# Mutating a nanobody against a bacterial nuclease-like domain

A glutamate stood out on the target, a bacterial Phage-Barnase-EndoU-ColicinE5/D-RelE like nuclease 3 domain-containing protein. Flanked by a proline and a histidine, it offered hydrogen bonds through both side chain and backbone. The binder was a nanobody, numbered here sequentially rather than by an antibody scheme. All structures, and all judgments of whether a mutation raised, lowered or preserved binding, came from computation rather than measurement.

Target sequence: MFKVKDPRGITVSLSRVCWNNHIIPEHPIMKHFHKEIKQTLEDPDCIFQSKISKTSHLYFRGHTHFKYGHFYLLVVVEIKVHHGYVKTSFPVYNLSKGGELLWKKD

Starting nanobody: QVQLVESGGGLVQPGRSLRLSCAASGYSGSILAMAWYRQAPGKQRELVASITIDGMTNYADSVKGRFTISRDNGKNTVYLQMNSLKPEDTAVYYCNVQEADYWGQGTQVTVSS

Co-folded model of the target and the binder:
């Protein structure tokens, strides 16, 4: 689907397989937020390390939508050496801190 | 270290019910999303139901109206209530923590006369 650079210089990709077989089936509302996944990867509010898996990074960005209101978009990224791969994405109302804070917008 | 413990599987007759549980232990925070998947012999693993920390749910079309996913706010435990079971529901059912692509070992559900 796309590749982008995050603010740390890591290239992150979203595959057609992940979109069609994971994100959409798991979280169908995400069909409306494809652009917001890209925005969240390129310009997150913060990135946390997952407490559940050290190689999973949790990207959060706040969004306001005229129909869906205020929410954070979570994008879950699996980090492999020099690249990240999107695993899933869904909206949340509140930040739920994972583990270590890895990056924060000033 | 987080461990997922699935339970509640078994052999049942068509039309009966089962309730699956998946408990995440070794983690004191809130898990952001959990799901049930299933895999029948010779088939690809498929989503059954998902639930987020905010209670947003989704179901596969094949189980809508028969299965209900829920979670225990205090214990990172997710449940799958499976009513009106059919032979087509026979599979290994897996619990999944979506924020880390972390999976349980699976529990067998067999629906046959």
């Amino acid at each position: 689907m796309f590749k982008v650079k995050d603010p740390r210089g890591i290239t992150v990709s979203l595959s057609r397989v992940c979109w069609n077989n994971h994100i959409i089936p798991e979280h169908p509302i995400m069909k409306h937020f494809h652009k917001e996944i890209k925005q969240t990867l390129e310009d997150p509010d913060c990135i946390f390390q997952s407490k559940i898996s050290k190689t999973s990074h949790l990207y959060f960005r706040g969004h306001t939508h005229f129909k869906y209101g205020h929410f954070y978009l979570l994008v879950v990224v699996e980090i492999k050496v020099h690249h990240g791969y999107v695993k899933t994405s869904f909206p949340v109302y509140n930040l739920s801190k994972g583990g270590e804070l890895l990056w924060k917008k000033d | 270290q987080v461990q997922l413990v699935e339970s509640g599987g078994g052999l049942v007759q068509p039309g009966r019910s089962l309730r699956l549980s998946c408990a995440a232990s070794g983690y004191s925070g809130s898990i952001l999303a959990m799901a049930w998947y299933r895999q029948a012999p010779g088939k690809q693993r498929e989503l059954v139901a998902s639930i987020t920390i905010d209670g947003m749910t989704n179901y596969a079309d094949s189980v809508k109206g028969r299965f209900t996913i829920s979670r225990d706010n205090g214990k990172n435990t997710v449940y799958l209530q499976m009513n009106s079971l059919k032979p087509e529901d026979t599979a290994v059912y897996y619990c999944n923590v979506q924020e880390a692509d972390y999976w349980g070992q699976g529990t067998q559900v067999t629906v046959s006369s």

That glutamate, Glu26, initially met the nanobody's framework, CDR2 and CDR3. Target Ile52 touched CDR1 and CDR3, while target Phe90 lay against CDR1 and CDR2. Each variant was made from the current lead and compared with it.

## Met56 to Phe

Changing Met56 to Phe in CDR2 was predicted to favor binding. The methionine had touched target Ile29, whereas the phenylalanine lay against target Tyr93, and binder Glu99 gained contacts with target Ser50 and Leu58. Pairing aromatic rings plausibly gave firmer support than a flexible chain. This variant became the current lead.

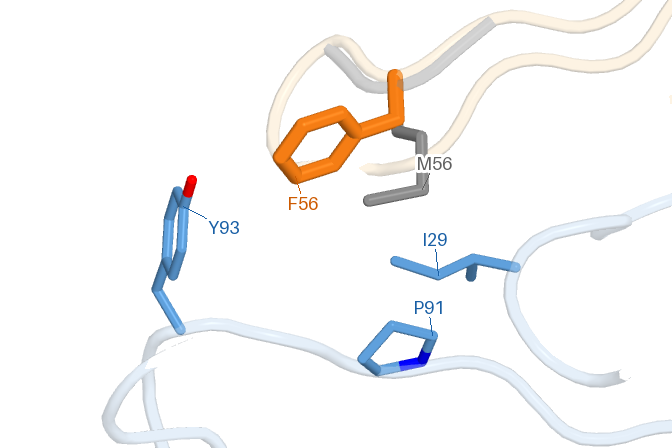
Met56 to Phe near target Ile29, Pro91 and Tyr93, with the old side chain gray, the new one orange and target residues blue. Throughout, dashed lines are the polar contacts of just the one model drawn; a bond that most other predictions lack is treated as absent in the text.

## Asp54 to Glu

The Asp54 to Glu form, altered in CDR2, performed far worse than the current lead in the prediction. Glutamate kept the aspartate's packing and backbone hydrogen bond at target Tyr93, and also reached target Val92. These contacts did not explain the drop, though the longer chain may have been costlier to hold still.

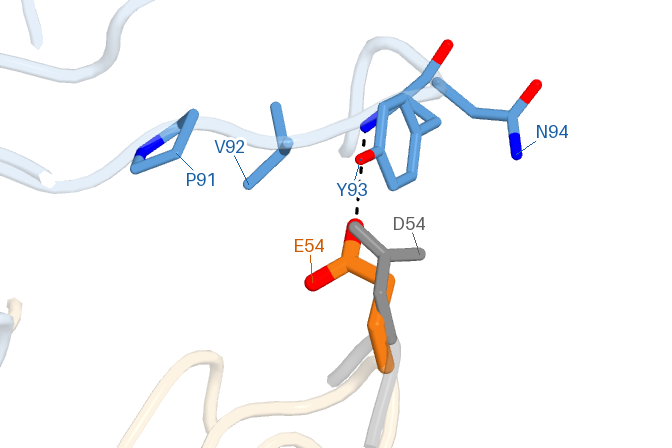
Asp54 to Glu beside target Val92 and Tyr93.

## Gln98 to Arg

With Gln98 changed to Arg in CDR3, predicted affinity rose. Glutamine had hydrogen-bonded to target Glu26 and His27. Arginine formed a salt bridge with Glu26, hydrogen-bonded to target His22 and stayed against target Thr88. A long, positive side chain apparently suited this acidic spot, and the mutation was carried forward.

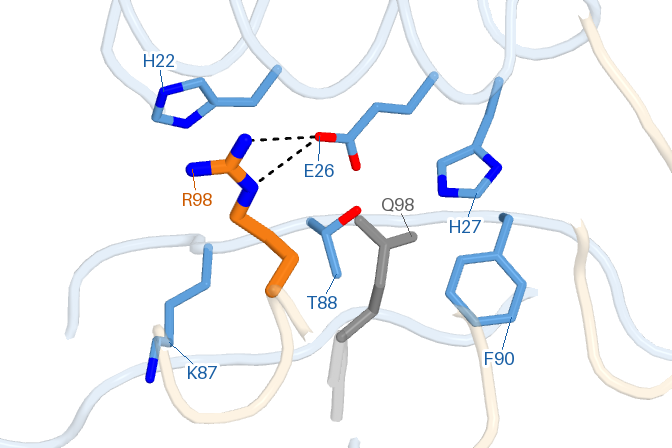
Gln98 to Arg among target His22, Glu26, His27 and Thr88.

## Ser50 to His

For Ser50 to His in CDR2, the computed verdict was unfavorable. Serine had hydrogen-bonded to the backbone of target Glu26. Histidine rested against target Glu26 and His27 without that bond, and binder Tyr37 lost its packing on Glu26. The ring probably crowded a space suited to a small hydroxyl.

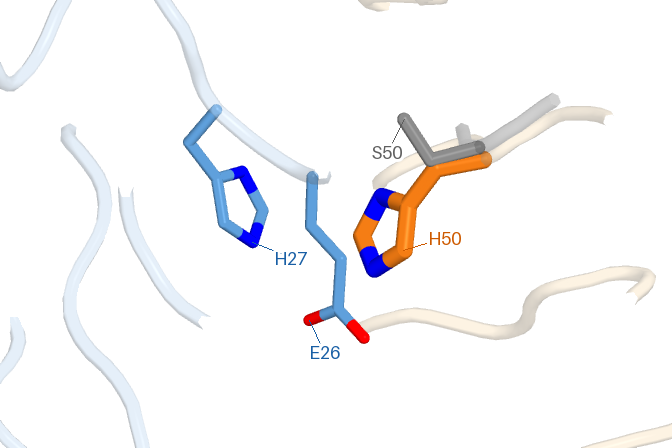
Ser50 to His beside target Glu26 and His27.

## Ser30 to Asn

Ser30 to Asn in CDR1 had a neutral influence on predicted binding. Neither residue touched the target consistently, so the exchange presumably had little to gain or lose. The current lead kept its serine.

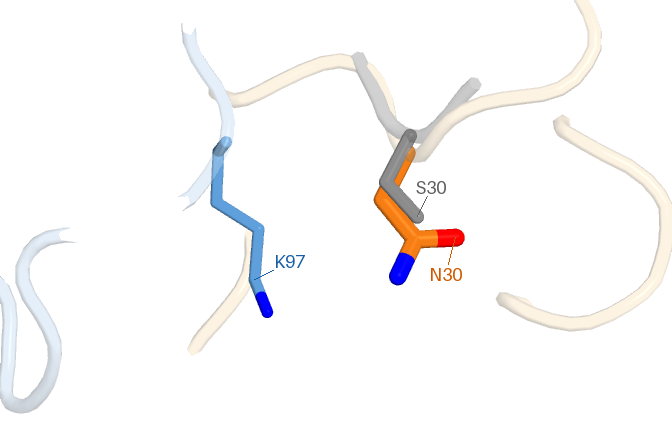
Ser30 to Asn, shown with target Lys97.

## Tyr27 to Leu

The Tyr27 to Leu form, altered in CDR1, was predicted to perform far worse than the current lead. Tyrosine had covered target Lys51 and Ile52, but the leucine variant could not be placed reliably on the target. Hydrophobicity alone seemed insufficient without the ring's breadth and reach.

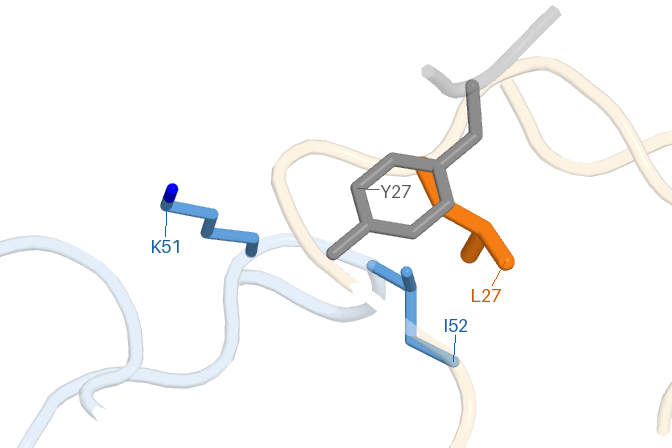
Tyr27 to Leu near target Lys51 and Ile52, with the variant laid onto the earlier pose.

## Thr52 to Trp

Expected affinity sank sharply when Thr52 in CDR2 became Trp. The compact threonine had sat against target Phe90, and no convincing complex emerged with tryptophan. There was probably too little room for an indole, even beside an aromatic partner.

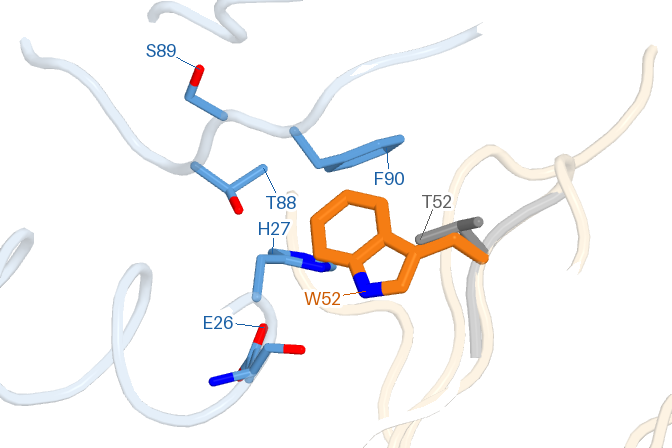
Thr52 to Trp near target Thr88 and Phe90, overlaid on the earlier pose.

## Glu99 to Pro

The computed verdict on Glu99 to Pro in CDR3 was strongly unfavorable. Glutamate had hydrogen-bonded to target Ser50 and packed against target Ile52, Leu58 and Val76, with backbone hydrogen bonds to target Ser56 and Lys87. The proline variant's placement was uncertain. Proline lacks both the reach and the backbone NH, and it restricts loop shape, any of which could have mattered.

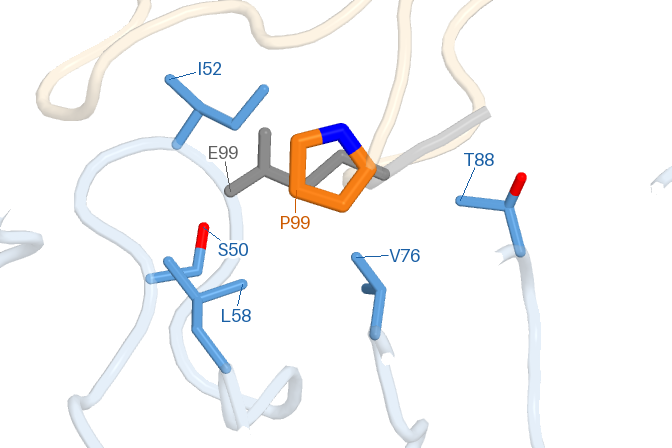
Glu99 to Pro among target Ser50, Ile52, Leu58 and Val76, superimposed on the earlier pose.

## Ala33 to Met

Ala33 to Met in CDR1 disfavored binding in the model. Methionine kept the alanine's contact with target Phe90 and extended to target Glu26 and His27. However, binder Leu32 came off Phe90, and binder Tyr37 no longer packed against Glu26. The added bulk seemed to win its contacts at its neighbors' expense.

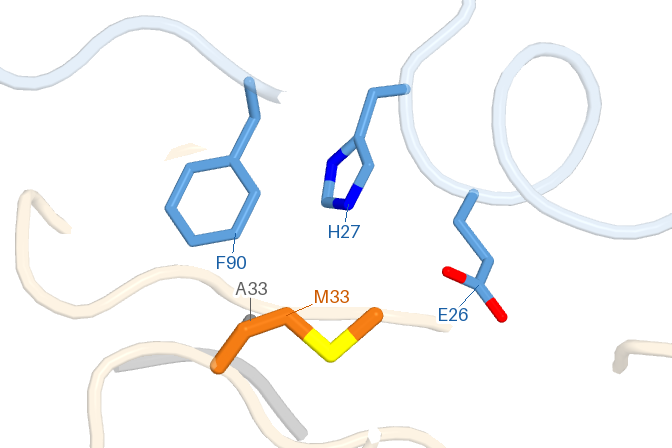
Ala33 to Met beside target Glu26, His27 and Phe90.

## Asn58 to Trp

The Asn58 to Trp form, altered in CDR2, was modelled as far worse than the current lead. Both side chains touched target Pro28, but only asparagine hydrogen-bonded to the backbone of target Pro25. Greater surface apparently could not replace that well-placed amide.

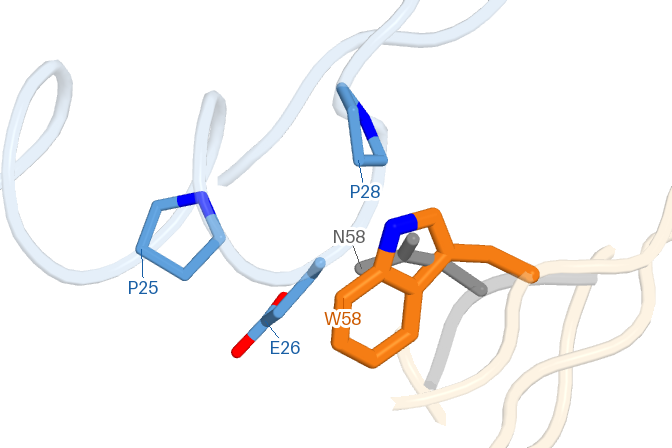
Asn58 to Trp beside target Pro25 and Pro28.

## Glu99 to Asp

Shortening Glu99 to Asp in CDR3 lowered predicted affinity. Aspartate still touched target Ile52, but lost target Leu58 and Val76 and bonded to target Ser50 only through backbone. The backbone bonds to target Ser56 and Lys87 also went, and binder Arg98 left target His22. Since the charge was unchanged, length probably mattered, as the proline variant had also hinted.

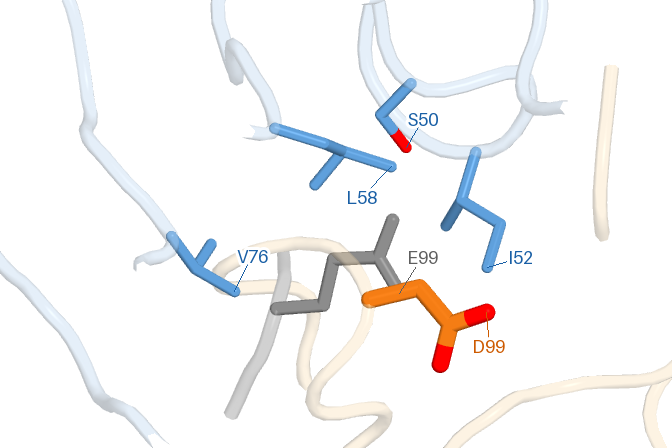
Glu99 to Asp among target Ser50, Ile52, Leu58 and Val76.

## Asn58 to Leu

For Asn58 to Leu in CDR2, the predicted verdict was heavily unfavorable, and no dependable binding arrangement appeared. Leucine resembles asparagine in size but cannot donate a side-chain hydrogen bond to the backbone of target Pro25. Together with the tryptophan result, this pointed to the lost bond more than to bulk.

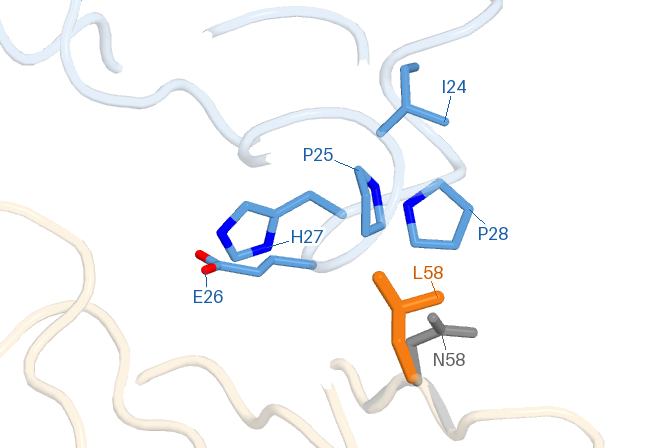
Asn58 to Leu near target Pro25 and Pro28, laid over the earlier pose.

## Ser50 to Tyr

Ser50 to Tyr in CDR2 strongly disfavored predicted binding. The serine had fitted against target Glu26 and its backbone, while the tyrosine variant found no trustworthy position. Tyrosine retains a hydroxyl but carries it much farther out, and its ring, like histidine's, was probably too large.

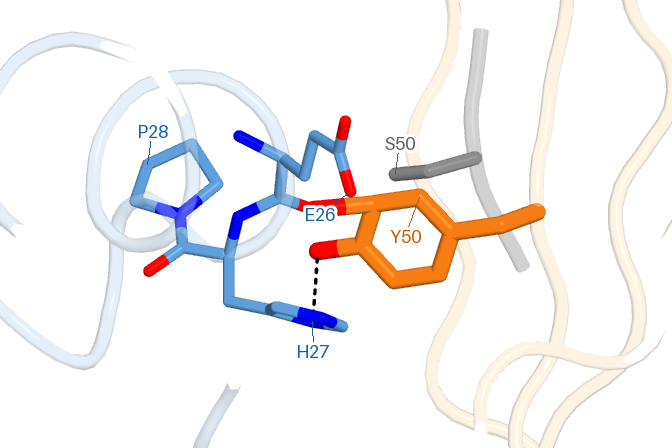
Ser50 to Tyr near target Glu26, His27 and Pro28.

## Leu32 to Asp

The Leu32 to Asp form, altered in CDR1, performed on a par with the current lead in the prediction. Aspartate preserved the contacts with target Leu74 and Phe90 and added a hydrogen bond to target Ser96. That bond may have offset the cost of placing a charge beside nonpolar residues. Leucine was retained.

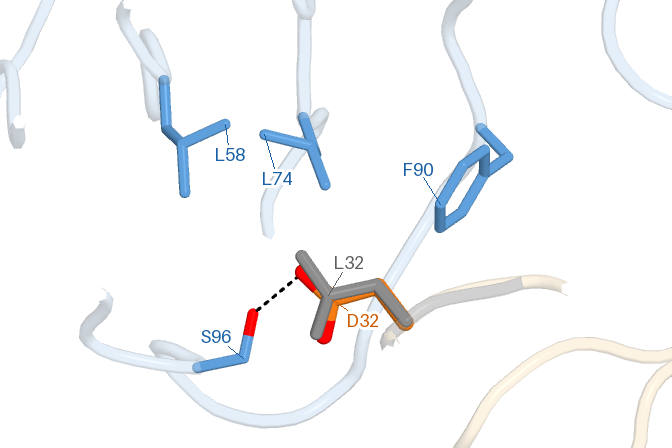
Leu32 to Asp among target Leu74, Phe90 and Ser96.

## Tyr102 to Ser

Predicted affinity rose when Tyr102 in CDR3 became Ser. Tyrosine had hydrogen-bonded to the backbone of target Ile52, whereas serine made no lasting contact. Elsewhere, binder Ile31 met target Ile52, binder Leu32 and Ile53 reached target Lys97, and binder Tyr27 left target Lys51. Removing the ring may have let the loops settle differently. This variant became the current lead.

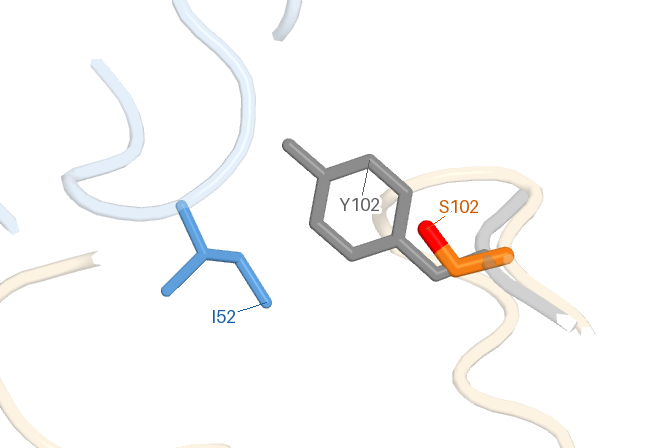
Tyr102 to Ser beside target Ile52.

## Arg98 to Gln

The computed verdict on returning Arg98 to Gln in CDR3 was strongly unfavorable. Glutamine again hydrogen-bonded to target Glu26 and His27, but the salt bridge and the contacts with target His22 and Thr88 disappeared, as did the nanobody's packing on target Lys97. This supported the inference that arginine's charge and reach mattered.

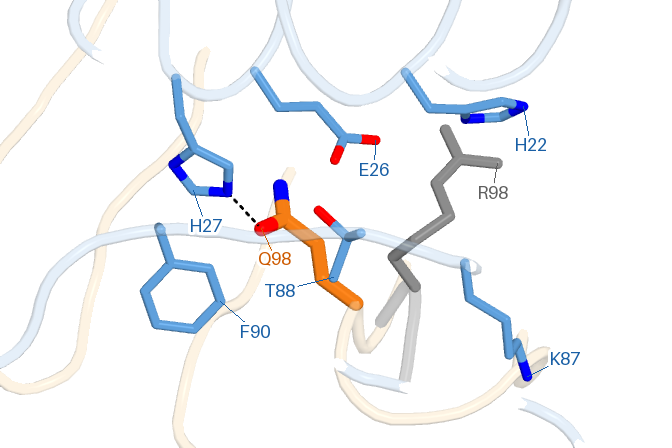
Arg98 to Gln among target His22, Glu26, His27 and Thr88.

## Phe56 to Met

Reverting Phe56 to Met in CDR2 was predicted to weaken binding greatly. Phenylalanine had rested on target Tyr93, and with methionine the complex could not be modelled with confidence. The aromatic pairing seemed to remain important after the intervening mutations.

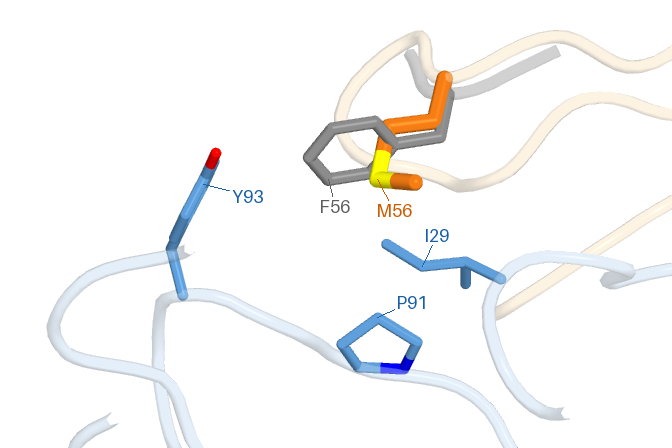
Phe56 to Met near target Ile29 and Tyr93, mapped onto the earlier pose.

## What the predictions favored against this target

The best design combined Met56 to Phe, Gln98 to Arg and Tyr102 to Ser. It was predicted to bind far better than the starting nanobody, with a confidently modelled interface.

Final nanobody: QVQLVESGGGLVQPGRSLRLSCAASGYSGSILAMAWYRQAPGKQRELVASITIDGFTNYADSVKGRFTISRDNGKNTVYLQMNSLKPEDTAVYYCNVREADSWGQGTQVTVSS

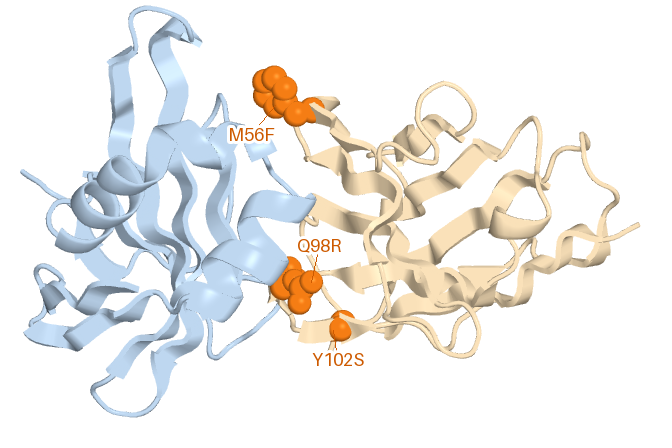
The final complex, with the target pale blue, the binder pale orange and the side chains that differ from the start as orange spheres.

Around target Pro25 and Glu26, the predictions favored precise polar partners: binder Arg98 for the salt bridge, and binder Ser50 and Asn58 for the target's backbone. Near target Phe90, they favored compact side chains at binder positions 33 and 52. Target Tyr93 was best served by an aromatic ring at binder position 56 and the short aspartate at 54.

Around target Ile52, the preference was for binder Tyr27 and a full-length glutamate at 99, with serine rather than tyrosine at 102. Binder positions 30 and 32 tolerated the polar replacements tried. The predictions argued against adding bulk at binder positions 33, 50 and 52, giving up the amide at 58, or changing the length of the acidic side chains at 54 and 99, even with their charge preserved.